A glutamate flanked by a lysine and an isoleucine sits midway along a strand of the bacterial hydrogenase maturation factor HypA. That strand and a neighbouring helix form the site for a 63-residue minibinder. All structures and binding outcomes here come from prediction, and none has been measured.

Target sequence: MHELGVVMEVIKVVEKAMKDNDLQQVEKIVLQIGEISSMIPRYILQCFPAAVEGTCLEDTELAIEILPANALCKDCRKVYPAVPTKGVCPHCGSENKELLGGREFNIKEIVAC

Starting binder: NELRLTPGERREFERMARAYLRQNGVDVAELRIRVFRVGNILRVFIAIEWEGRPRVLFMYIPQ

Co-folded model of the target and the binder:
Amino acid sequence: MHELGVVMEVIKVVEKAMKDNDLQQVEKIVLQIGEISSMIPRYILQCFPAAVEGTCLEDTELAIEILPANALCKDCRKVYPAVPTKGVCPHCGSENKELLGGREFNIKEIVAC
Amino acid sequence: NELRLTPGERREFERMARAYLRQNGVDVAELRIRVFRVGNILRVFIAIEWEGRPRVLFMYIPQ
Repeated sequence: MHELGVVMEVIKVVEKAMKDNDLQQVEKIVLQIGEISSMIPRYILQCFPAAVEGTCLEDTELAIEILPANALCKDCRKVYPAVPTKGVCPHCGSENKELLGGREFNIKEIVAC
Repeated sequence: NELRLTPGERREFERMARAYLRQNGVDVAELRIRVFRVGNILRVFIAIEWEGRPRVLFMYIPQ
């Protein structure tokens, strides 16, 4: 499953950060997921408890911040939200755009105890 | 793979890390960084203590 594999990679990176910094317990992991990412936040959240069961992250909270998909119109140079406009600049009607974000999948932060 | 940094590179990454922390409302006297290459991106671990707790923030630099 796509989301399970991604969750396992998050766990590996977090465990490396714990080892590198002599951290014994992590209270919270904060992920950033772009709103047009192929990663579905609900599925990530559903996979996490099973993936961490029996590990040092068993009691760790997983939090997700959704990042917006803003577009830069390449014709009028104004920034607009790509999802509610369906990729059409509300200022000039152009479909010629550059996405400035919205496809992220990142670990933002871990908070240790 | 973790990058070995020259003193000049370390100063530059630390400057970038402090700017990144300030954008997130964090200003600390001390930080430790480690830099890893992950494909075409550098992943920077930024280890700090903030509000009495150890934290690791992650900064991503496209190559």

The binder's third strand pairs with the target strand, with backbone hydrogen bonds from Pro54, Val56 and Phe58 to HypA's Ala112, Ile110 and Lys108, respectively. Its first two strands face the target helix. Every mutation below is in the binder.

## Phe58Leu

What happens when Phe58Leu puts a smaller hydrophobic residue in the third strand? Predicted binding is far weaker than for the starting design, and no reliable complex emerges. The phenylalanine ring lies against target Ile107, Glu109 and Ile110, a surface that leucine probably cannot cover as well.

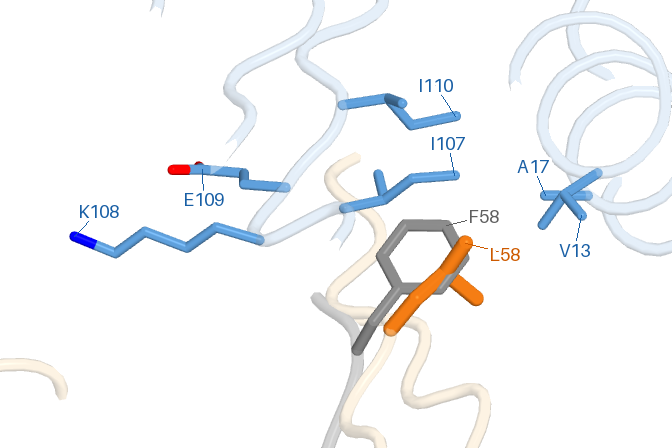
Phe58Leu overlaid on the earlier pose, with the old side chain gray, the new one orange and target residues, including Ile107 and Ile110, blue. Throughout, dashed lines are the polar contacts of just the one model drawn; the discussion ignores those that don't recur across predictions.

## Leu57Trp

How does a larger residue fare next door, with Leu57Trp? Predicted affinity increases, making this the best design so far. Leucine touched only target Glu109, whereas tryptophan rests on Lys108 too and hydrogen-bonds to Glu109. A broad ring bearing an NH group plausibly suits these long, charged side chains.

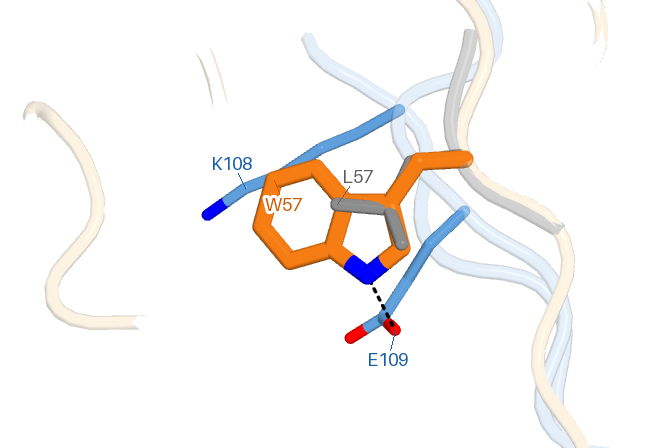
Leu57Trp beside target Lys108 and Glu109.

## Arg55Leu

Does it matter if Arg55Leu takes a charge off the same strand? The variant scores far below the Trp57 design. Arginine formed a salt bridge with target Glu109 and leaned on Val111. Leucine offers the glutamate no polar partner, which may be why the binder can no longer be placed with confidence.

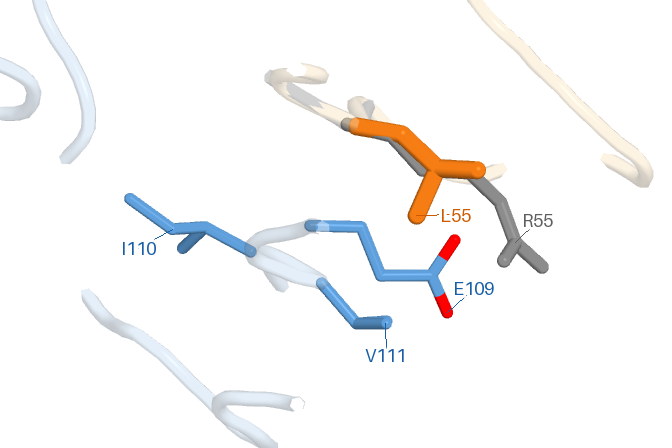
Arg55Leu with target Glu109, Ile110 and Val111.

## Phe45Trp

What does Phe45Trp, a bigger ring on the second strand, do? Predicted binding is about the same, so phenylalanine stays. Tryptophan keeps the contacts with Lys16 and Ala17 on the target helix and reaches Asp20. Binder Phe36 meanwhile loses Lys16 and Phe58 loses Glu109, perhaps cancelling the gain.

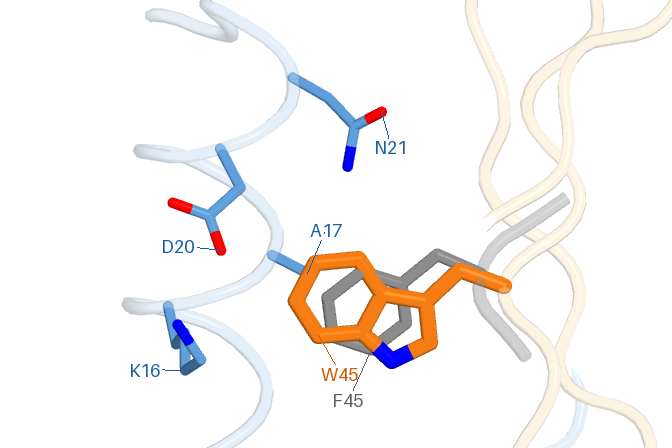
Phe45Trp with target Lys16, Ala17, Asp20 and Asn21.

## Arg43Ile

How does the second strand take the hydrophobic mutation Arg43Ile? Predicted affinity decreases sharply, leaving no dependable pose. Arginine lay against target Val13, seemingly a natural partner for isoleucine. The result suggests that arginine's reach or charged tip matters more than hydrophobicity.

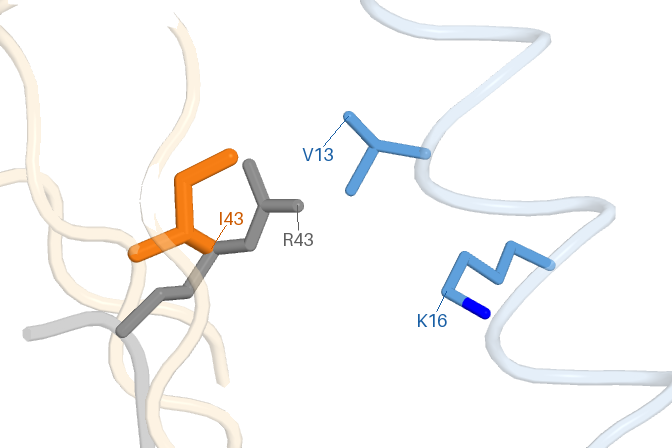
Arg43Ile near target Val13 and Lys16.

## Arg43Glu

And if Arg43Glu reverses the charge there? This variant also scores far below the best design so far, and its placement is uncertain. Glutamate is shorter than arginine and may fail to reach target Val13. Any attraction to nearby target Lys16 apparently does not compensate.

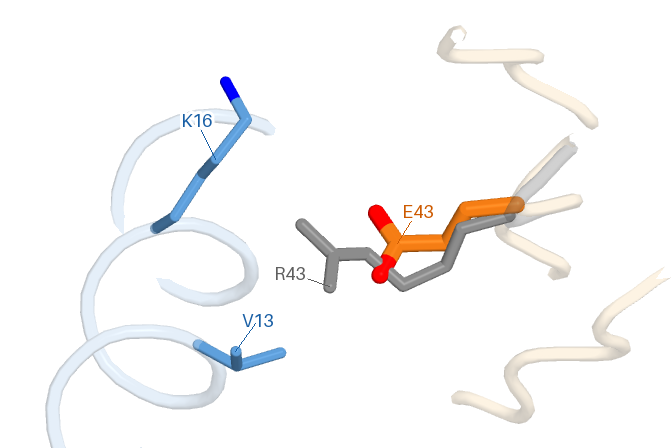
Arg43Glu superimposed on the earlier pose, with target Val13 and Lys16.

## Phe36Tyr

What comes of adding a hydroxyl on the first strand with Phe36Tyr? Predicted binding is stronger, and Tyr36 is carried forward with Trp57. The ring still rests on target Lys16, while the hydroxyl hydrogen-bonds to Asp20. Binder Arg34 gives up its salt bridge to that aspartate, but the exchange appears favorable.

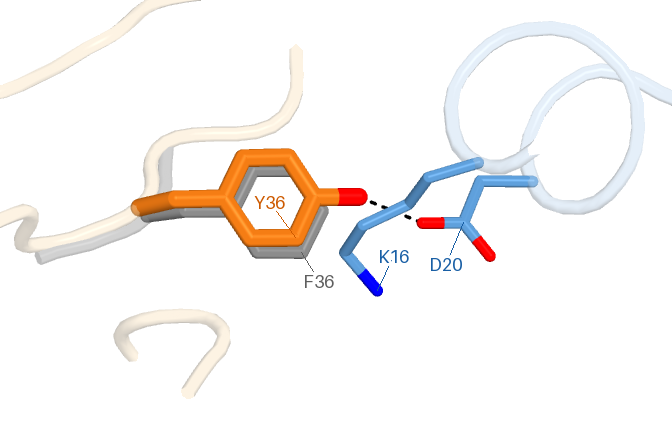
Phe36Tyr beside target Lys16 and Asp20.

## Arg55Gly

What if Arg55Gly removes a third-strand side chain altogether? Predicted affinity decreases greatly, and no convincing complex is found. Glycine can supply neither the salt bridge to target Glu109 nor the side-chain contact with Val111, and its flexibility may also loosen the strand.

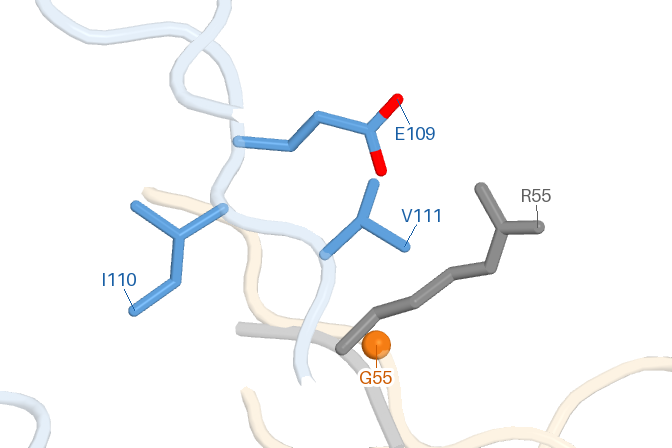
Arg55Gly overlaid on the earlier pose, with target Glu109, Ile110 and Val111.

## Val56Ser

How does a small polar residue, from Val56Ser, fare in the middle of that strand? It scores far below the best design so far. Serine keeps the backbone hydrogen bond and contact with target Ile110 but loses Asn21, and binder Arg53 and Arg55 both slip off Val111. A hydroxyl is probably a poor match for the hydrophobic surface around Ile110.

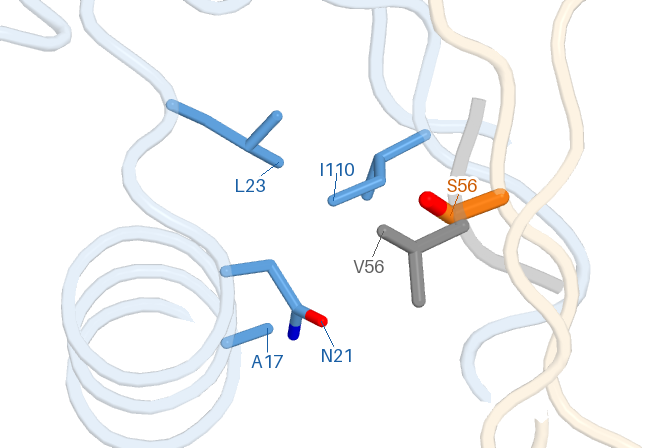
Val56Ser among target Ala17, Asn21, Leu23 and Ile110.

## Arg34Val

Valine generally suits strands, so what does Arg34Val do in the first one? Predicted binding is weaker. Arginine lay along target Asp20 and hydrogen-bonded to its backbone, while valine only grazes it. Binder Arg32 gains a hydrogen bond to target Asn21, seemingly too little to make up for the lost reach.

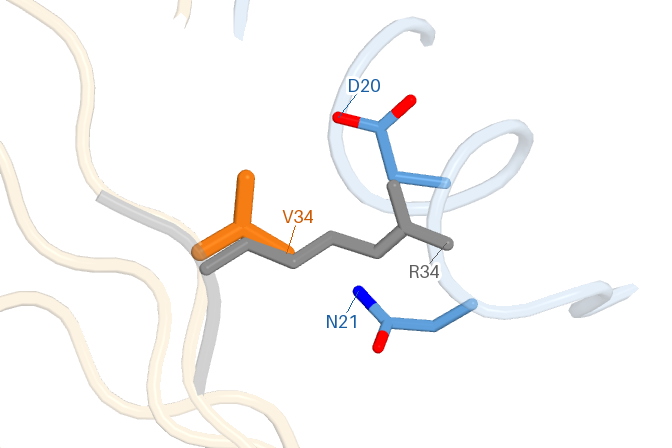
Arg34Val with target Asp20 and Asn21.

## Asn24Trp

Does Asn24Trp, on the binder's helix, make a difference? Predicted affinity is essentially unchanged, and the mutation is not kept. Asparagine scarcely reached target Lys108, whereas tryptophan settles against both Lys108 and Gln32. Extra contact does not always bring a predicted benefit.

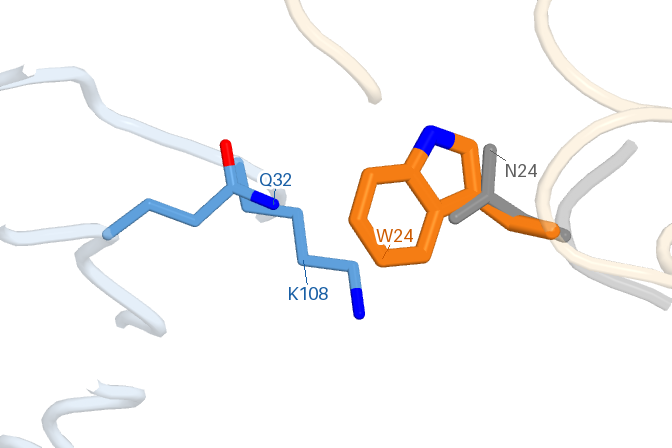
Asn24Trp near target Gln32 and Lys108.

## Tyr60Phe

What follows when Tyr60Phe removes a hydroxyl late in the third strand? Predicted affinity decreases. Tyrosine rested on target Asn106 and hydrogen-bonded to the backbone of Ile107, but phenylalanine only brushes them. A wholly nonpolar ring may be ill suited to this polar spot.

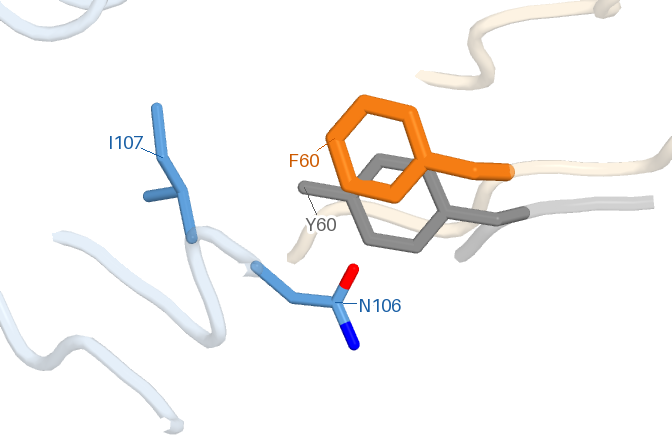
Tyr60Phe beside target Asn106 and Ile107.

## Arg43Lys

Is one positive residue as good as another in Arg43Lys? The variant scores below the best design so far, a milder setback than with isoleucine or glutamate. Lysine hardly reaches target Val13, and binder Val56 loses contact with Asn21. A long, positive side chain seems to supply part of what arginine offers.

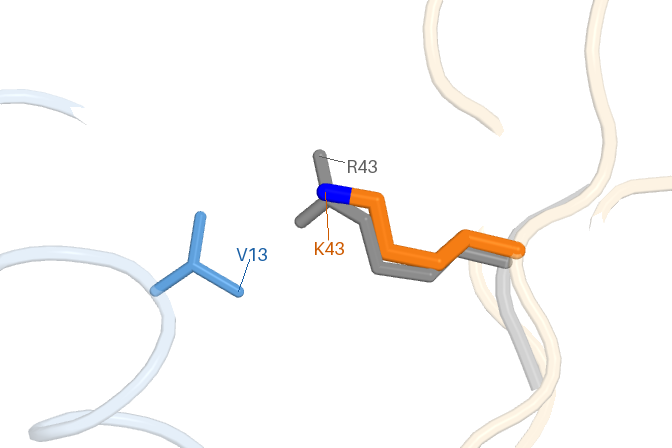
Arg43Lys with target Val13.

## Arg55His

Where does Arg55His, which brings in a polar ring, leave the design? Predicted binding holds about level, and arginine is retained. Histidine replaces the salt bridge to target Glu109 with a hydrogen bond and still touches Val111. Set beside leucine and glycine, it suggests that a polar partner for Glu109 matters more than a full charge.

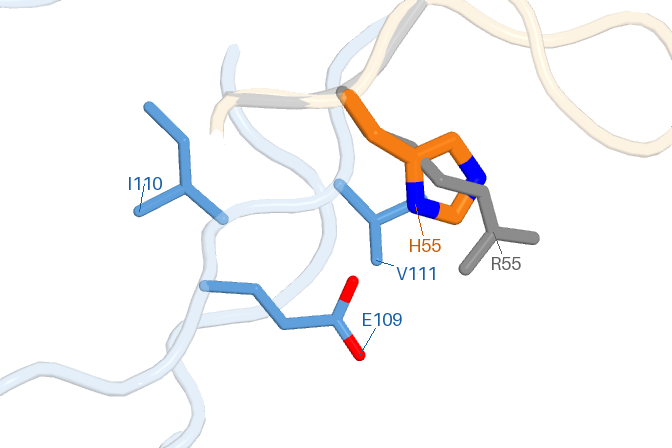
Arg55His with target Glu109, Ile110 and Val111.

## Tyr60Gln

What if Tyr60Gln trades the ring for an amide? The variant scores on a par with the best design so far, which keeps tyrosine. Glutamine makes only glancing contact with target Asn106 and lacks the hydrogen bond to Ile107. Losing that bond therefore cannot fully explain the phenylalanine result, and polarity may be what counts.

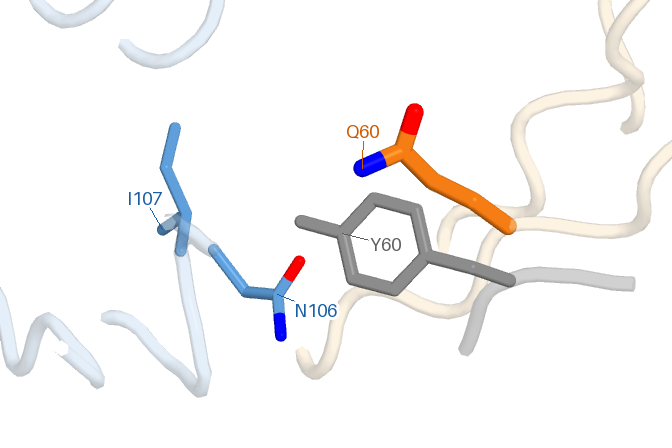
Tyr60Gln beside target Asn106 and Ile107.

## Val56Met

How does a longer hydrophobic side chain do in the paired strand, with Val56Met? Predicted binding is much weaker. Like valine, methionine touches target Asn21 and Ile110 and keeps the backbone bond, though binder Phe45 loses Lys16 and Pro54 loses Cys113. These contacts hardly explain so large a drop. Together with serine, it hints that the position needs something both compact and hydrophobic.

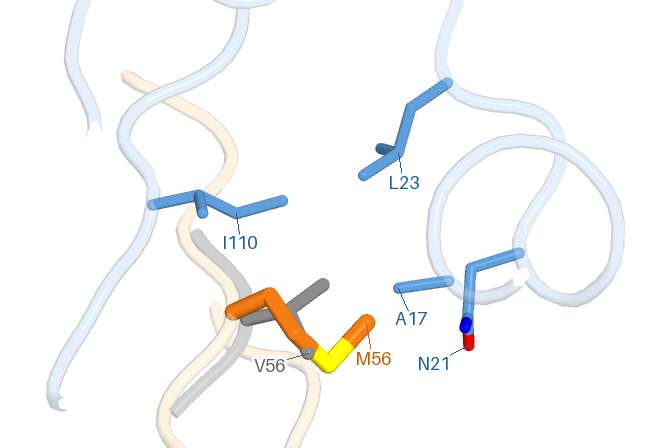
Val56Met among target Ala17, Asn21, Leu23 and Ile110.

## Phe45Asp

What happens when Phe45Asp swaps a second-strand ring for a small acid? Predicted affinity increases, and Asp45 joins Tyr36 and Trp57. Phenylalanine lay against target Lys16 and Ala17, while aspartate just skims Ala17. Binder Pro54 gains contact with Leu23, but Tyr36, Arg43 and Val56 lose target Lys16, Val13 and Asn21, respectively. The contacts do not account for the gain, although longer-range attraction to Lys16 is possible.

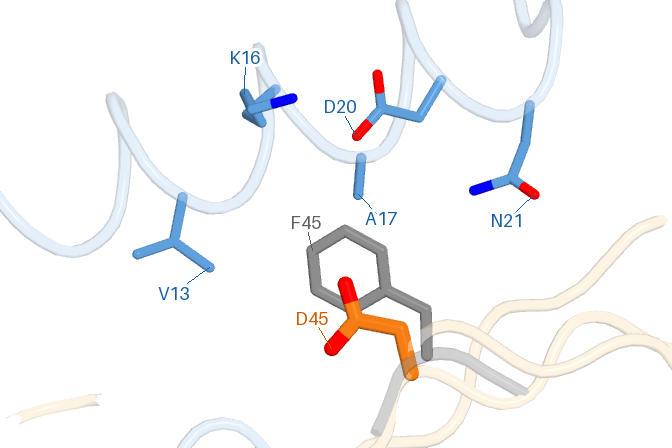
Phe45Asp with target residues including Lys16, Ala17 and Asp20.

## Arg53Asn

Does Arg53Asn, shorter and neutral, change things early in the third strand? Predicted binding is much the same, so arginine stays. Asparagine gives up the salt bridge to target Glu27, keeps contact with Val111 and hydrogen-bonds to the backbone of Ala112. One polar interaction may be standing in for the other.

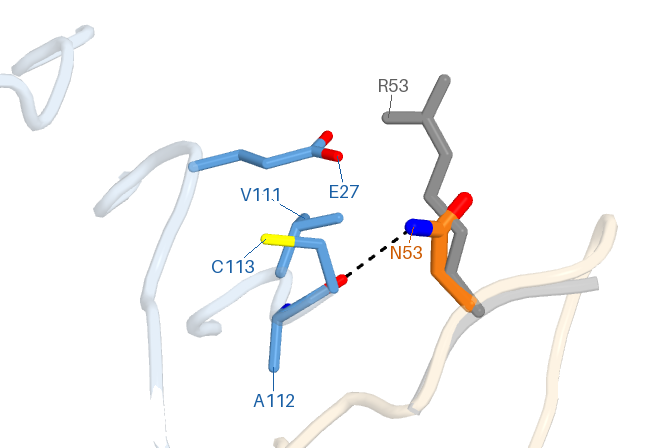
Arg53Asn with target Glu27, Val111, Ala112 and Cys113.

## What HypA asks of a binder

The best design overall carries Phe36Tyr, Phe45Asp and Leu57Trp. It scores far above the start, and its interface is predicted with confidence.

Final binder: NELRLTPGERREFERMARAYLRQNGVDVAELRIRVYRVGNILRVDIAIEWEGRPRVWFMYIPQ

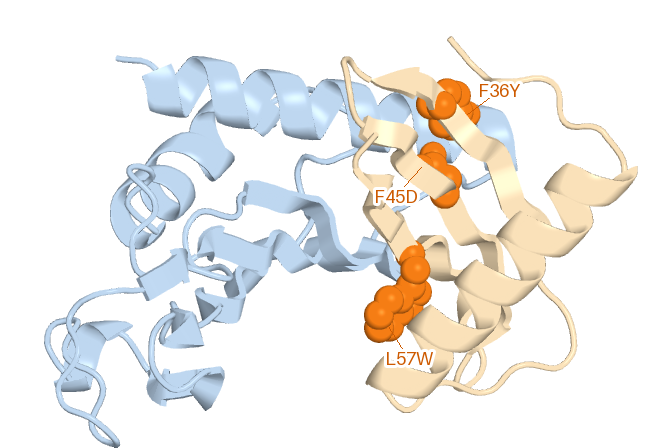
The final complex, with HypA pale blue, the binder pale orange and the side chains that differ from the start as orange spheres.

The predictions favor a binder strand paired with HypA from Lys108 to Ala112. On one face, compact Val56 and aromatic Phe58 cover target Ile110. On the other, Trp57 and an arginine or histidine at position 55 give target Glu109 polar partners. The strand's ends are more forgiving, accepting arginine or asparagine at 53 and tyrosine or glutamine at 60.

Opposite the target helix, the predictions favor Arg34 and Tyr36 as hydrogen-bond donors to target Asp20, and aspartate over a ring at binder position 45. Arginine is preferred at 43, though its alternatives were tried only before Asp45 arrived. In the binder, they argue against shrinking Phe58, making position 56 polar or longer, shortening Arg34, and leaving position 55 or 60 without a polar side chain.